# A nanobody against a plasmid stabilization protein, one replacement at a time

The target is a plasmid stabilization protein from Verrucomicrobiales.

Target sequence: MSKDKLPFRLHPEADREAIAATKWITEDDPYQGSLFKDALTSAIRKAQEQWTIYRVFDGEYRKIRVGKFTYAIIFRVQNEEIQILAVMHLHRKPGYWKERSETWSE

Starting nanobody, numbered straight along the chain from 1: QVQLVESGGGLVQAGGSLRLSCAASGITVSKNIMAWYRQDPGKQRALVARILRVGITDYDDSVKGRFTISRDNAKNTVHLQMNSLKPEDTAVYYCNAWDIDTGVDYWGQGTQVTVSS

Predicted structure:
């Protein structure tokens, strides 16, 4: 029945951002840290299953907010794959992650 | 040197459960993306479950709700709890560690899981 779930990859810098965000939130409130991880899991799953409803912005990039937290995942869809470029804090200037998409290799 | 040693495979009847373990040395499981893959005869290895460094898990749709990946950072091990097993789950299961900074994959030798009907 579920035939449209795409695999995902996480850019090394996006991985570091996810760890840093989770650590920061957890040190403030471990319960909120747990909720953030659940919300991040849900955001990634939405990208994998429903990426088409998250319209592109600034070219090829799409974003999904991480629950009610001040973070979003920034991703693109290429080669039938969800490529997560950032776990971005919403107060940062958008676009800093574009170099990741141009230099990303396996 | 890096070693991943799987254990816990075996023969089980359909509907049963198994718990696979992967003991890691030479790497720290919490600093790698850890995964379980399985391989049917004549096919390529397929992702079963993955746990990211942040602790987020990802499952193949065919096992979601039945299998659970977890890691024990103190023992430097990764587990796959497999419940409600089906004959279709019969395969060799491999532990994988992926260092996303270097791109290097590490693989165990595999453990056989056989589910009889």
């Amino acid at each position: 029945m579920s035939k449209d779930k795409l695999p995902f990859r996480l850019h090394p810098e996006a991985d570091r951002e996810a760890i840093a965000a989770t650590k920061w939130i957890t040190e403030d409130d471990p319960y909120q840290g747990s909720l953030f991880k659940d919300a991040l899991t849900s955001a990634i799953r939405k990208a994998q299953e429903q990426w088409t409803i998250y319209r592109v912005f600034d070219g090829e990039y799409r974003k999904i907010r991480v629950g009610k937290f001040t973070y979003a995942i920034i991703f693109r869809v290429q080669n039938e794959e969800i490529q997560i470029l950032a776990v971005m804090h919403l107060h940062r200037k958008p676009g800093y992650w574009k170099e990741r998409s141009e230099t990303w290799s396996e | 040197q890096v070693q991943l040693v799987e254990s816990g495979g075996g023969l089980v009847q359909a509907g049963g459960s198994l718990r696979l373990s992967c003991a890691a040395s030479g790497i720290t499981v919490s600093k790698n993306i850890m995964a379980w893959y399985r391989q049917d005869p004549g096919k390529q290895r397929a992702l079963v479950a993955r746990i990211l460094r942040v602790g987020i898990t990802d499952y193949d749709d065919s096992v979601k709700g039945r299998f659970t990946i977890s890691r024990d950072n103190a023992k430097n091990t990764v587990h796959l709890q497999m419940n409600s097993l089906k004959p279709e789950d019969t395969a060799v299961y491999y532990c994988n560690a992926w260092d996303i900074d270097t791109g290097v994959d590490y693989w165990g030798q595999g453990t056989q899981v056989t589910v009889s009907s």

Every structure and outcome here is computed, not measured: a structure prediction model scores the interface of each variant, and "better" or "worse" means only that this score shifts.

## Ile100Thr

Ile100 sits in the binder's CDR3, where it lies against the target's helix residues Pro12 and Asp15. Threonine is similar in size but carries a hydroxyl. What happens to the interface when Thr100 takes its place?

The modelled interface deteriorates badly, and the starting design remains the running best. The model no longer settles on one way of docking, so no contacts can be read for Thr100. A likely reason is that threonine, being more polar, gives Pro12 a less greasy partner.

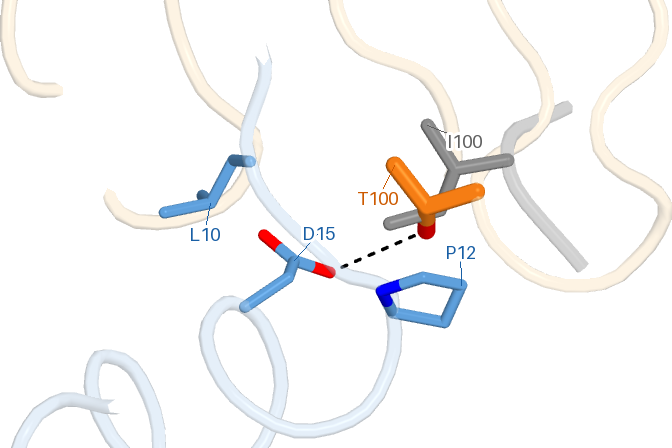
Ile100Thr, with the old side chain in gray, the new one in orange and the target's Leu10, Pro12 and Asp15 in blue. The close-ups each come from a single predicted structure, whose polar contacts are dashed; the text counts only contacts that most of the models share.

## Asp101Ser

Next door in CDR3, the binder's Asp101 forms a salt bridge with the target's Arg16. Serine is small and polar but uncharged. Can it stand in for the aspartate?

This mutant is predicted to bind far more weakly, so the running best is unchanged. Its placement on the target is too uncertain to show what Ser101 touches. The loss of the negative charge probably matters, since serine cannot form a salt bridge with Arg16.

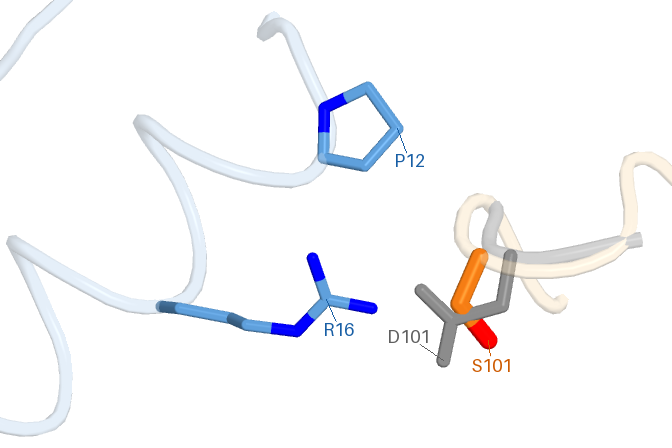
Asp101Ser, drawn with the target's Pro12 and Arg16.

## Arg53Lys and Asp101Glu

Now two replacements come together, and both keep their charge. Arg53, in CDR2, pairs with the target's Asp15, lies against Ile19 and sits close to the like-charged Arg16. Asp101 again holds Arg16. Is preserving the charge at both positions enough?

The prediction says no, by a wide margin, and the mutant is set aside. Neither Lys53 nor Glu101 has a dependable position in the model. Perhaps side-chain size counts here as well as charge, but the pair cannot show which replacement does the harm.

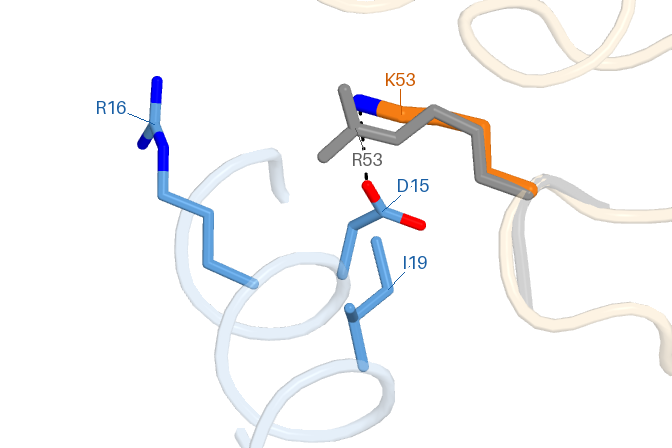
Arg53Lys, drawn with the target's Asp15, Arg16 and Ile19.

## Asp58Glu

Asp58, in CDR2, rests against the target's Phe8, a strand residue. Glutamate has the same charge on a side chain one carbon longer. Does that extra length change anything?

It does: the mutant is predicted to bind more weakly, though the drop is not among the severe ones. The running best stays as it was. Glu58 still lies against Phe8, so the listed contacts do not explain the loss. The longer side chain may simply fit less well.

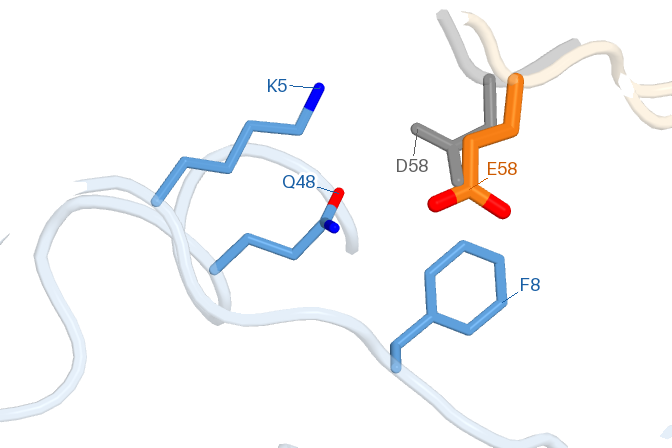
Asp58Glu, drawn with the target's Lys5, Phe8 and Gln48.

## Ile56Ser and Asp101Trp

Ile56, in CDR2, sits against Leu40 and Thr41 on a target helix, while Asp101 keeps its salt bridge with Arg16. One replacement swaps a greasy side chain for a small polar one; the other swaps an acid for a large aromatic. How does the pair fare?

The modelled interface deteriorates sharply, and the running best holds its place. No reliable contacts emerge for Ser56 or Trp101. Losing the acid at 101 may be enough by itself, as Asp101Ser suggests, which leaves the share of Ile56Ser unknown.

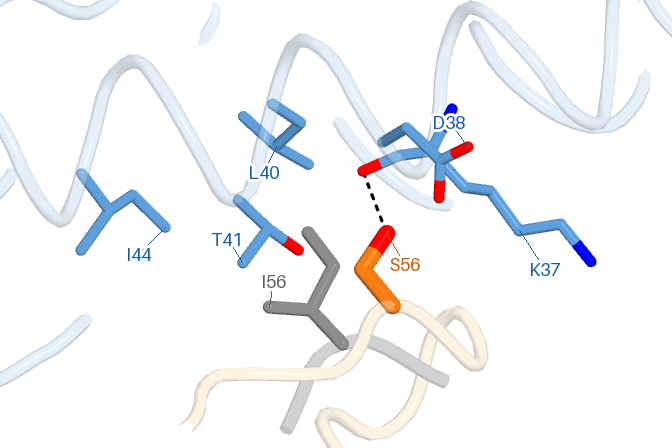
Ile56Ser, drawn with the target's Lys37, Asp38, Leu40, Thr41 and Ile44.

## Asn32Tyr and Val104Glu

Asn32 is in CDR1 and Val104 in CDR3, and neither has a steady contact with the target. The first becomes a large aromatic, the second an acid. Can replacements at such positions move the prediction at all?

They can. The modelled interface improves, and this mutant becomes the running best, so Tyr32 and Glu104 are carried forward. Neither new residue gains a steady target contact, however. The contacts leave the improvement unexplained, and nothing separates the two contributions.

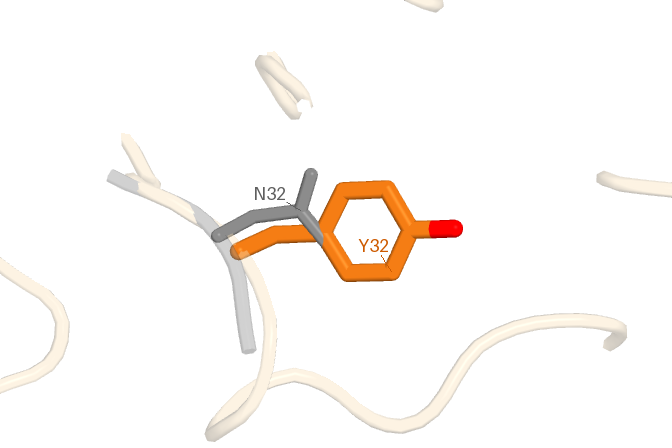
Asn32Tyr, with no target residue close enough to be drawn.

## Val54Ser

Val54, in CDR2, nestles against Ala18, Ile19 and Thr22 on a target helix. Serine is smaller and polar. Does the helix accept the exchange?

Less readily, it seems: the mutant is predicted to bind more weakly, and the running best keeps Val54. Ser54 still meets Ala18 and Ile19 but loses Thr22. That fits a simple inference, that the smaller, more polar side chain covers less of this mostly greasy patch.

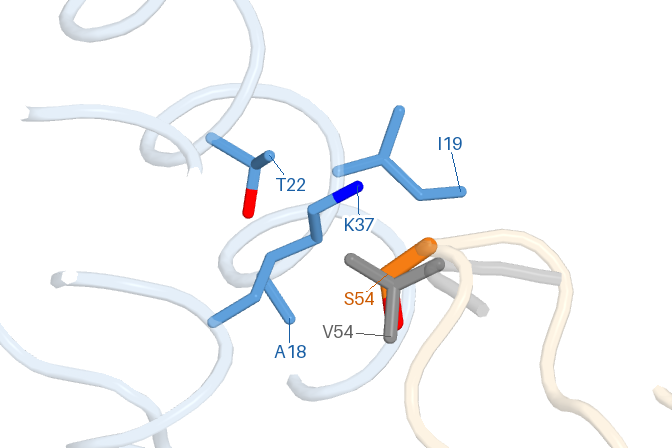
Val54Ser, drawn with the target's Ala18, Ile19, Thr22 and Lys37.

## Arg53Asn and Val54Gln

Two CDR2 neighbors change at once. Arg53 has its salt bridge with Asp15 and its contact with Ile19, close to Arg16; Val54 has Ala18, Ile19 and Thr22. Both give way to uncharged polar amides. What does the interface make of them?

The predicted loss is large, and the mutant goes no further. The model offers no trustworthy contacts for Asn53 or Gln54. Asparagine cannot replace the positive charge facing Asp15, and glutamine brings polarity to a greasy contact; either could contribute, and the pair does not say how much.

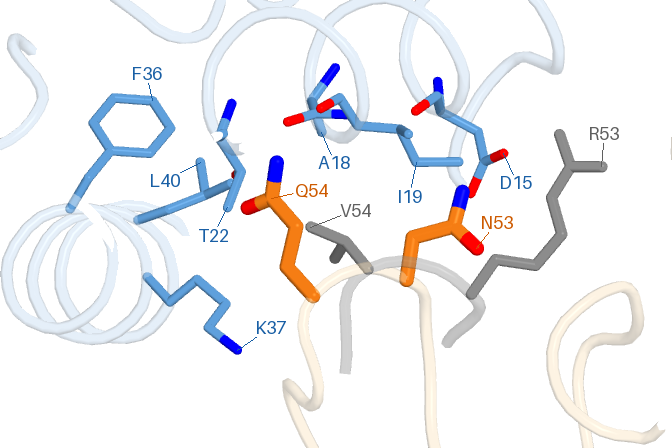
Arg53Asn and Val54Gln, with the variant laid onto the earlier design's pose and the target's Asp15, Ala18, Ile19, Thr22, Phe36, Lys37 and Leu40 drawn.

## Leu52Glu

Leu52, in CDR2, lies against the target's Phe8. Glutamate puts a negative charge in its place. Can an acid work at this spot?

Not according to the model, which predicts far weaker binding; Leu52 stays in the running best. The docking becomes too uncertain to assign contacts to Glu52. The plainest inference is that a charged side chain makes a poor partner for the greasy ring of Phe8.

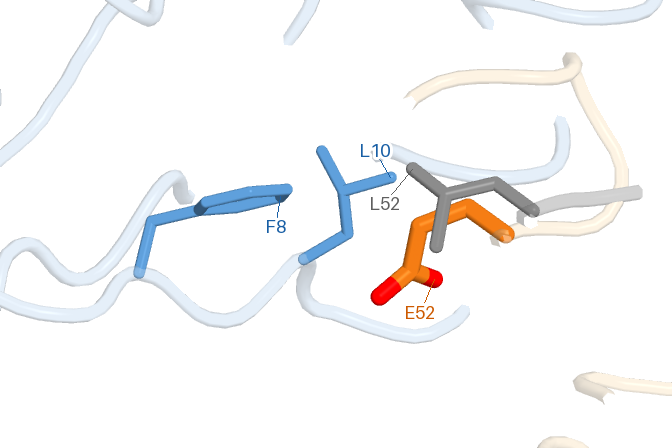
Leu52Glu, drawn with the target's Phe8 and Leu10.

## Arg53Tyr and Asp58Glu

Asp58Glu returns, this time beside Arg53Tyr. Arg53 still pairs with Asp15, touches Ile19 and lies near Arg16, and Asp58 still rests on Phe8. Does an aromatic at 53 alter the picture?

The mutant falls far behind the running best, which is kept. Contacts for Tyr53 and Glu58 cannot be read with any confidence. Asp58Glu alone costs less in its own test, on an earlier background, which hints that Arg53Tyr adds to the damage. Tyrosine lacks the positive charge that pairs with Asp15.

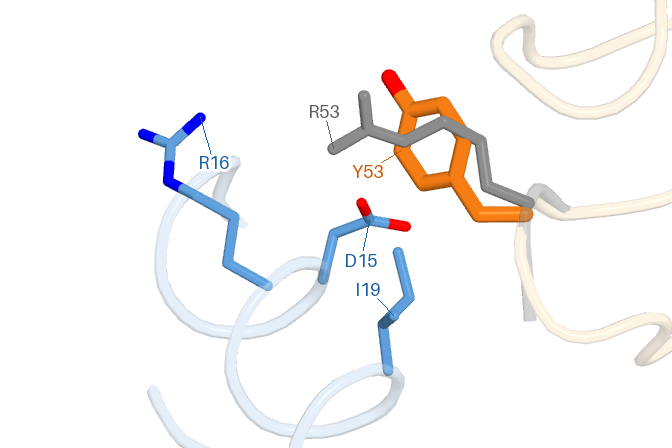
Arg53Tyr, with the variant laid onto the earlier design's pose and the target's Asp15, Arg16 and Ile19 drawn.

## Val54Ile and Ile56Tyr

Here both CDR2 replacements make the side chain larger. Val54 touches Ala18, Ile19 and Thr22; Ile56 touches Leu40 and Thr41. Isoleucine is greasy like valine, and tyrosine adds an aromatic ring with a hydroxyl. Is there room for more?

The modelled interface deteriorates heavily, and the running best is retained. Where Ile54 and Tyr56 end up is unclear. Added bulk is a possible culprit, but since the replacements arrive together, neither can be blamed alone.

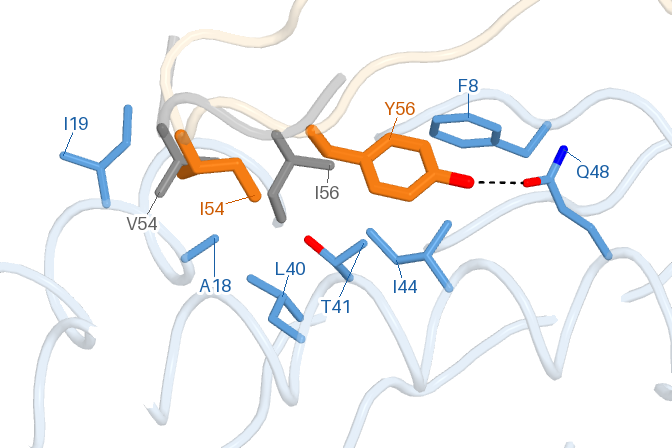
Val54Ile and Ile56Tyr, drawn with the target's Phe8, Ala18, Ile19, Leu40, Thr41, Ile44 and Gln48.

## Val54Leu and Asp101Ile

Val54, against Ala18, Ile19 and Thr22, becomes the larger leucine, while Asp101, paired with Arg16, becomes a greasy isoleucine. Does this more hydrophobic combination hold on to the target?

It is predicted to bind far more weakly, so both original residues remain. The model gives no settled view of Leu54 or Ile101. Isoleucine has no charge to offer Arg16, which agrees with the result for Asp101Ser; whether Leu54 also hurts stays open.

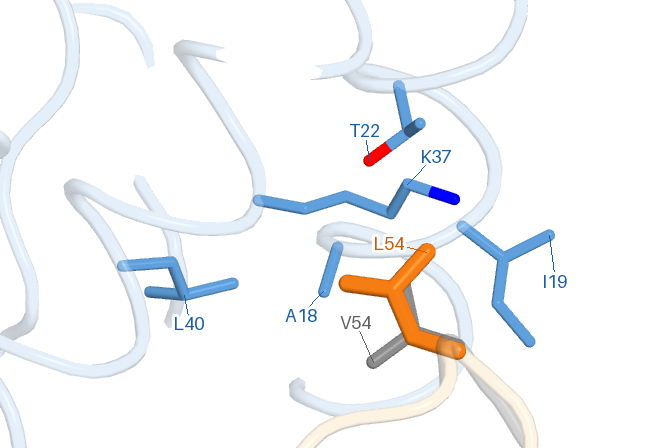
Val54Leu, drawn with the target's Ala18, Ile19, Thr22, Lys37 and Leu40.

## Leu52Thr and Ile100Thr

Two greasy residues become threonines together: Leu52 of CDR2, which sits on Phe8, and Ile100 of CDR3, which sits on Pro12 and Asp15. How does the running best respond when both contacts turn more polar?

Very poorly, by prediction, and neither replacement is carried forward. No firm contacts can be given for Thr52 or Thr100. Ile100Thr alone already brings a large loss on the starting design, so it may account for much of this one; the part played by Leu52Thr is not isolated.

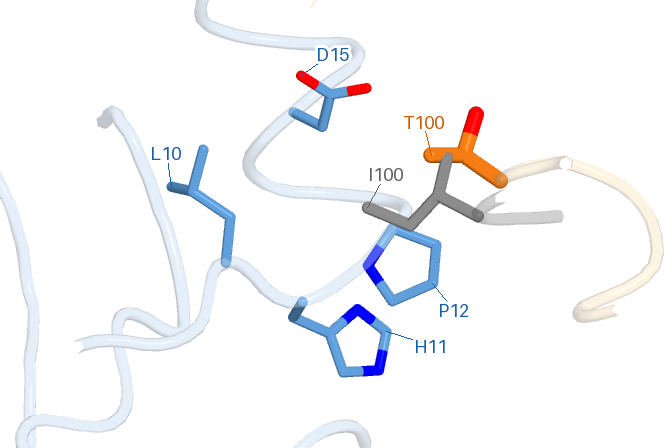
Ile100Thr, drawn with the target's Leu10, His11, Pro12 and Asp15.

## Leu52His and Tyr59Leu

Leu52 again faces Phe8. Tyr59, also in CDR2, only grazes the target's Lys5 in the running best. Histidine brings a more polar ring to 52, and leucine removes the aromatic ring at 59. What follows?

A steep predicted loss follows, and the mutant is dropped. The computed complex is too unsure of itself to place His52 or Leu59 against particular residues. Greater polarity beside Phe8 could be part of the reason, though Tyr59Leu is never tested apart from it.

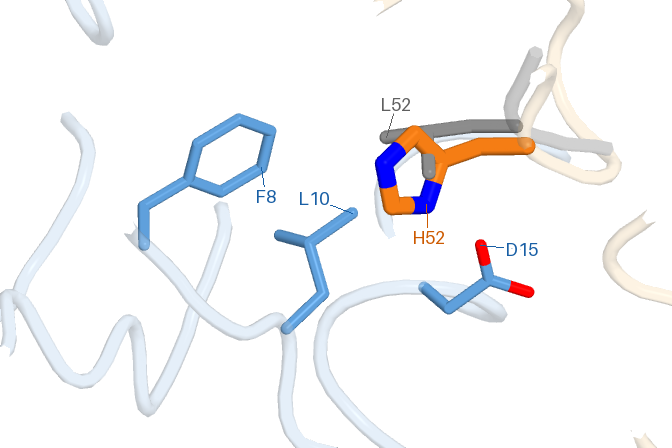
Leu52His, drawn with the target's Phe8, Leu10 and Asp15.

## Thr28Ile and Gly103Arg

Thr28, in CDR1, and Gly103, in CDR3, both lack a steady target contact. One becomes greasy; the other goes from having no side chain to a long, positively charged one. Does either reach anything useful?

The modelled interface improves, and this mutant is the new running best, with Ile28 and Arg103 carried forward. Ile28 still has no steady contact, while Arg103 lightly touches Ser105 in a target loop. The longer side chain may help by reaching that loop, but so faint a contact explains little, and the credit cannot be divided.

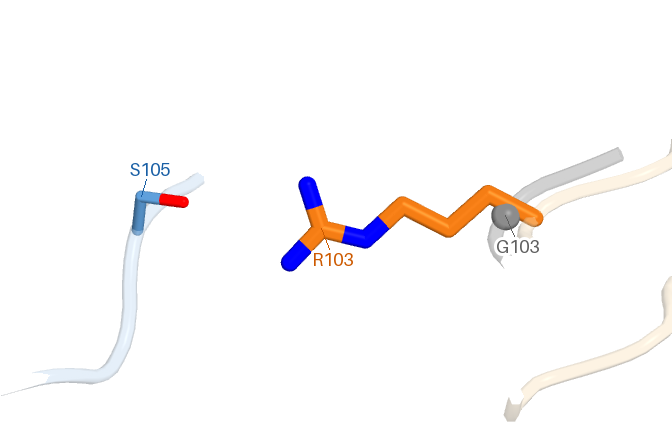
Gly103Arg, drawn with the target's Ser105.

## Trp98Tyr

Trp98, in CDR3, makes no steady contact with the target. Tyrosine is also aromatic, but smaller and with a hydroxyl. Does one aromatic serve as well as the other?

Tyrosine serves better in the model: the mutant is predicted to bind more tightly and becomes the running best. Tyr98 itself still touches nothing steadily. Elsewhere, the binder's framework residue Asp61 gains a salt bridge with the target's Arg45. That opposite-charge pairing may contribute, but how the replacement leads to it is not clear from the contacts.

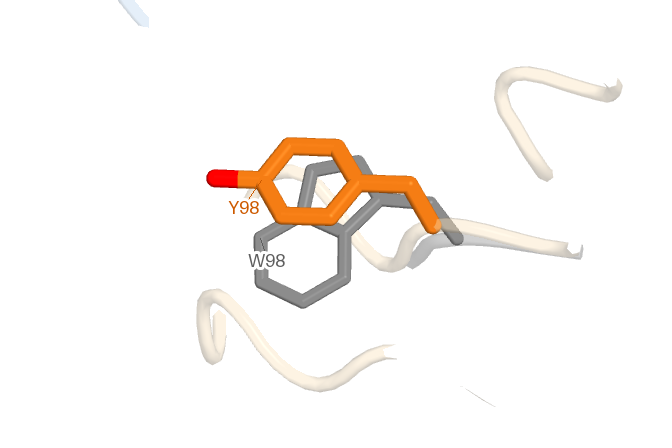
Trp98Tyr, with no target residue close enough to be drawn.

## Asp58Gly and Asp101Tyr

In the running best, Asp58 has a salt bridge with Lys5 as well as its contact with Phe8, and Asp101 still pairs with Arg16. Glycine removes one side chain altogether, and tyrosine replaces the other with an uncharged aromatic. Can the interface spare both acids?

The model predicts a large loss, and both aspartates stay. Gly58 and Tyr101 have no dependable contacts to report. With both negative charges gone, Lys5 and Arg16 each lose a partner, a reasonable explanation that still does not apportion the damage.

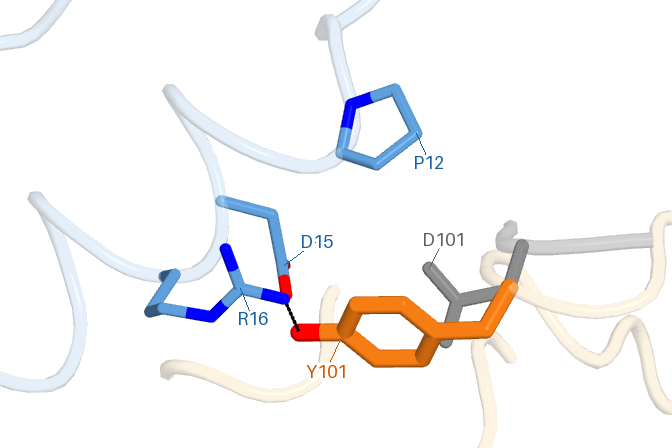
Asp101Tyr, drawn with the target's Pro12, Asp15 and Arg16.

## Leu52Phe and Ile100Phe

Leu52 lies on Phe8; Ile100 now meets Leu10 as well as Pro12 and Asp15. Both become phenylalanine, which stays greasy but is larger and aromatic. Is hydrophobic character all that these positions ask for?

Apparently not: the modelled interface deteriorates severely, and the running best survives intact. The model cannot commit to a position for either phenylalanine. Size or shape may matter alongside greasiness, although the pair does not reveal which position objects.

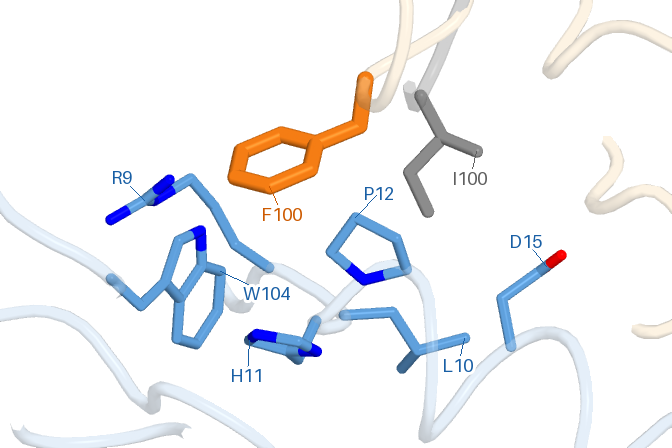
Ile100Phe, with the variant laid onto the earlier design's pose and the target's Arg9, Leu10, His11, Pro12, Asp15 and Trp104 drawn.

## The overall best

The overall best is the Trp98Tyr mutant, which also carries Asn32Tyr, Val104Glu, Thr28Ile and Gly103Arg. It is predicted to bind far more tightly than the starting design, and its modelled interface is confident.

Final sequence: QVQLVESGGGLVQAGGSLRLSCAASGIIVSKYIMAWYRQDPGKQRALVARILRVGITDYDDSVKGRFTISRDNAKNTVHLQMNSLKPEDTAVYYCNAYDIDTREDYWGQGTQVTVSS

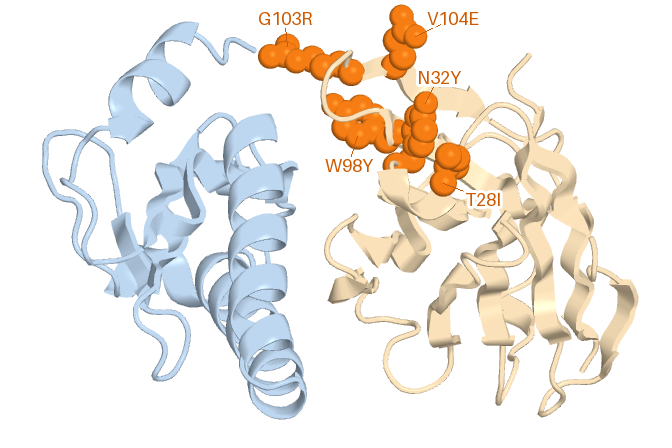
The whole final complex, with the target in pale blue, the binder in pale orange and the side chains that differ from the start as orange spheres.

## What this target wants from a binder

The predictions favor a CDR2 and CDR3 surface that alternates greasy contacts with well-placed charges. Leu52 covers Phe8, and Ile100 covers Leu10, Pro12 and Asp15. An acid at 52 and a threonine at 100 each bring a large loss alone. Phenylalanine at both together also fails, so more bulk is not a safe substitute, though the fault is not assigned.

On the helix side, Val54 suits Ala18, Ile19 and Thr22. Serine there is worse alone; glutamine, isoleucine and leucine fail only in company, so their own effects are uncertain. Ile56 sits on Lys37 and Leu40 in the final design, and the predictions give no support for serine or tyrosine there, again only from paired tests.

Charge needs matching. Asp101 faces Arg16, and every replacement tried fares far worse, though only serine is tested alone. Arg53 faces Asp15; lysine, asparagine and tyrosine all appear in failing pairs, so keeping arginine is the cautious choice. Asp58 pairs with Lys5 and touches Phe8, and even the slightly longer glutamate is worse. Asp61 pairs with Lys5 and Arg45, which favors an acid there, though no replacement tests it.

Some contacts are seen but untested. The side chain of Arg50 hydrogen-bonds to the backbone of Phe8, while Tyr59 uses its own backbone to bond to Lys5; its side chain is tested only alongside Leu52His. Lys64 lies close to the like-charged Arg45, a spot where more positive charge looks unwise.

Finally, the predictions favor exploring positions at the edge of the interface or away from it. All the gains come from there: Tyr32, Glu104, Ile28, Arg103 and Tyr98. Only Arg103 acquires a target contact of its own, in the end a side-chain hydrogen bond to the backbone of Ser105. Why the others help remains open. What the predictions advise against is polar or oversized side chains in the greasy contacts, and the loss of an acid that faces Lys5 or Arg16.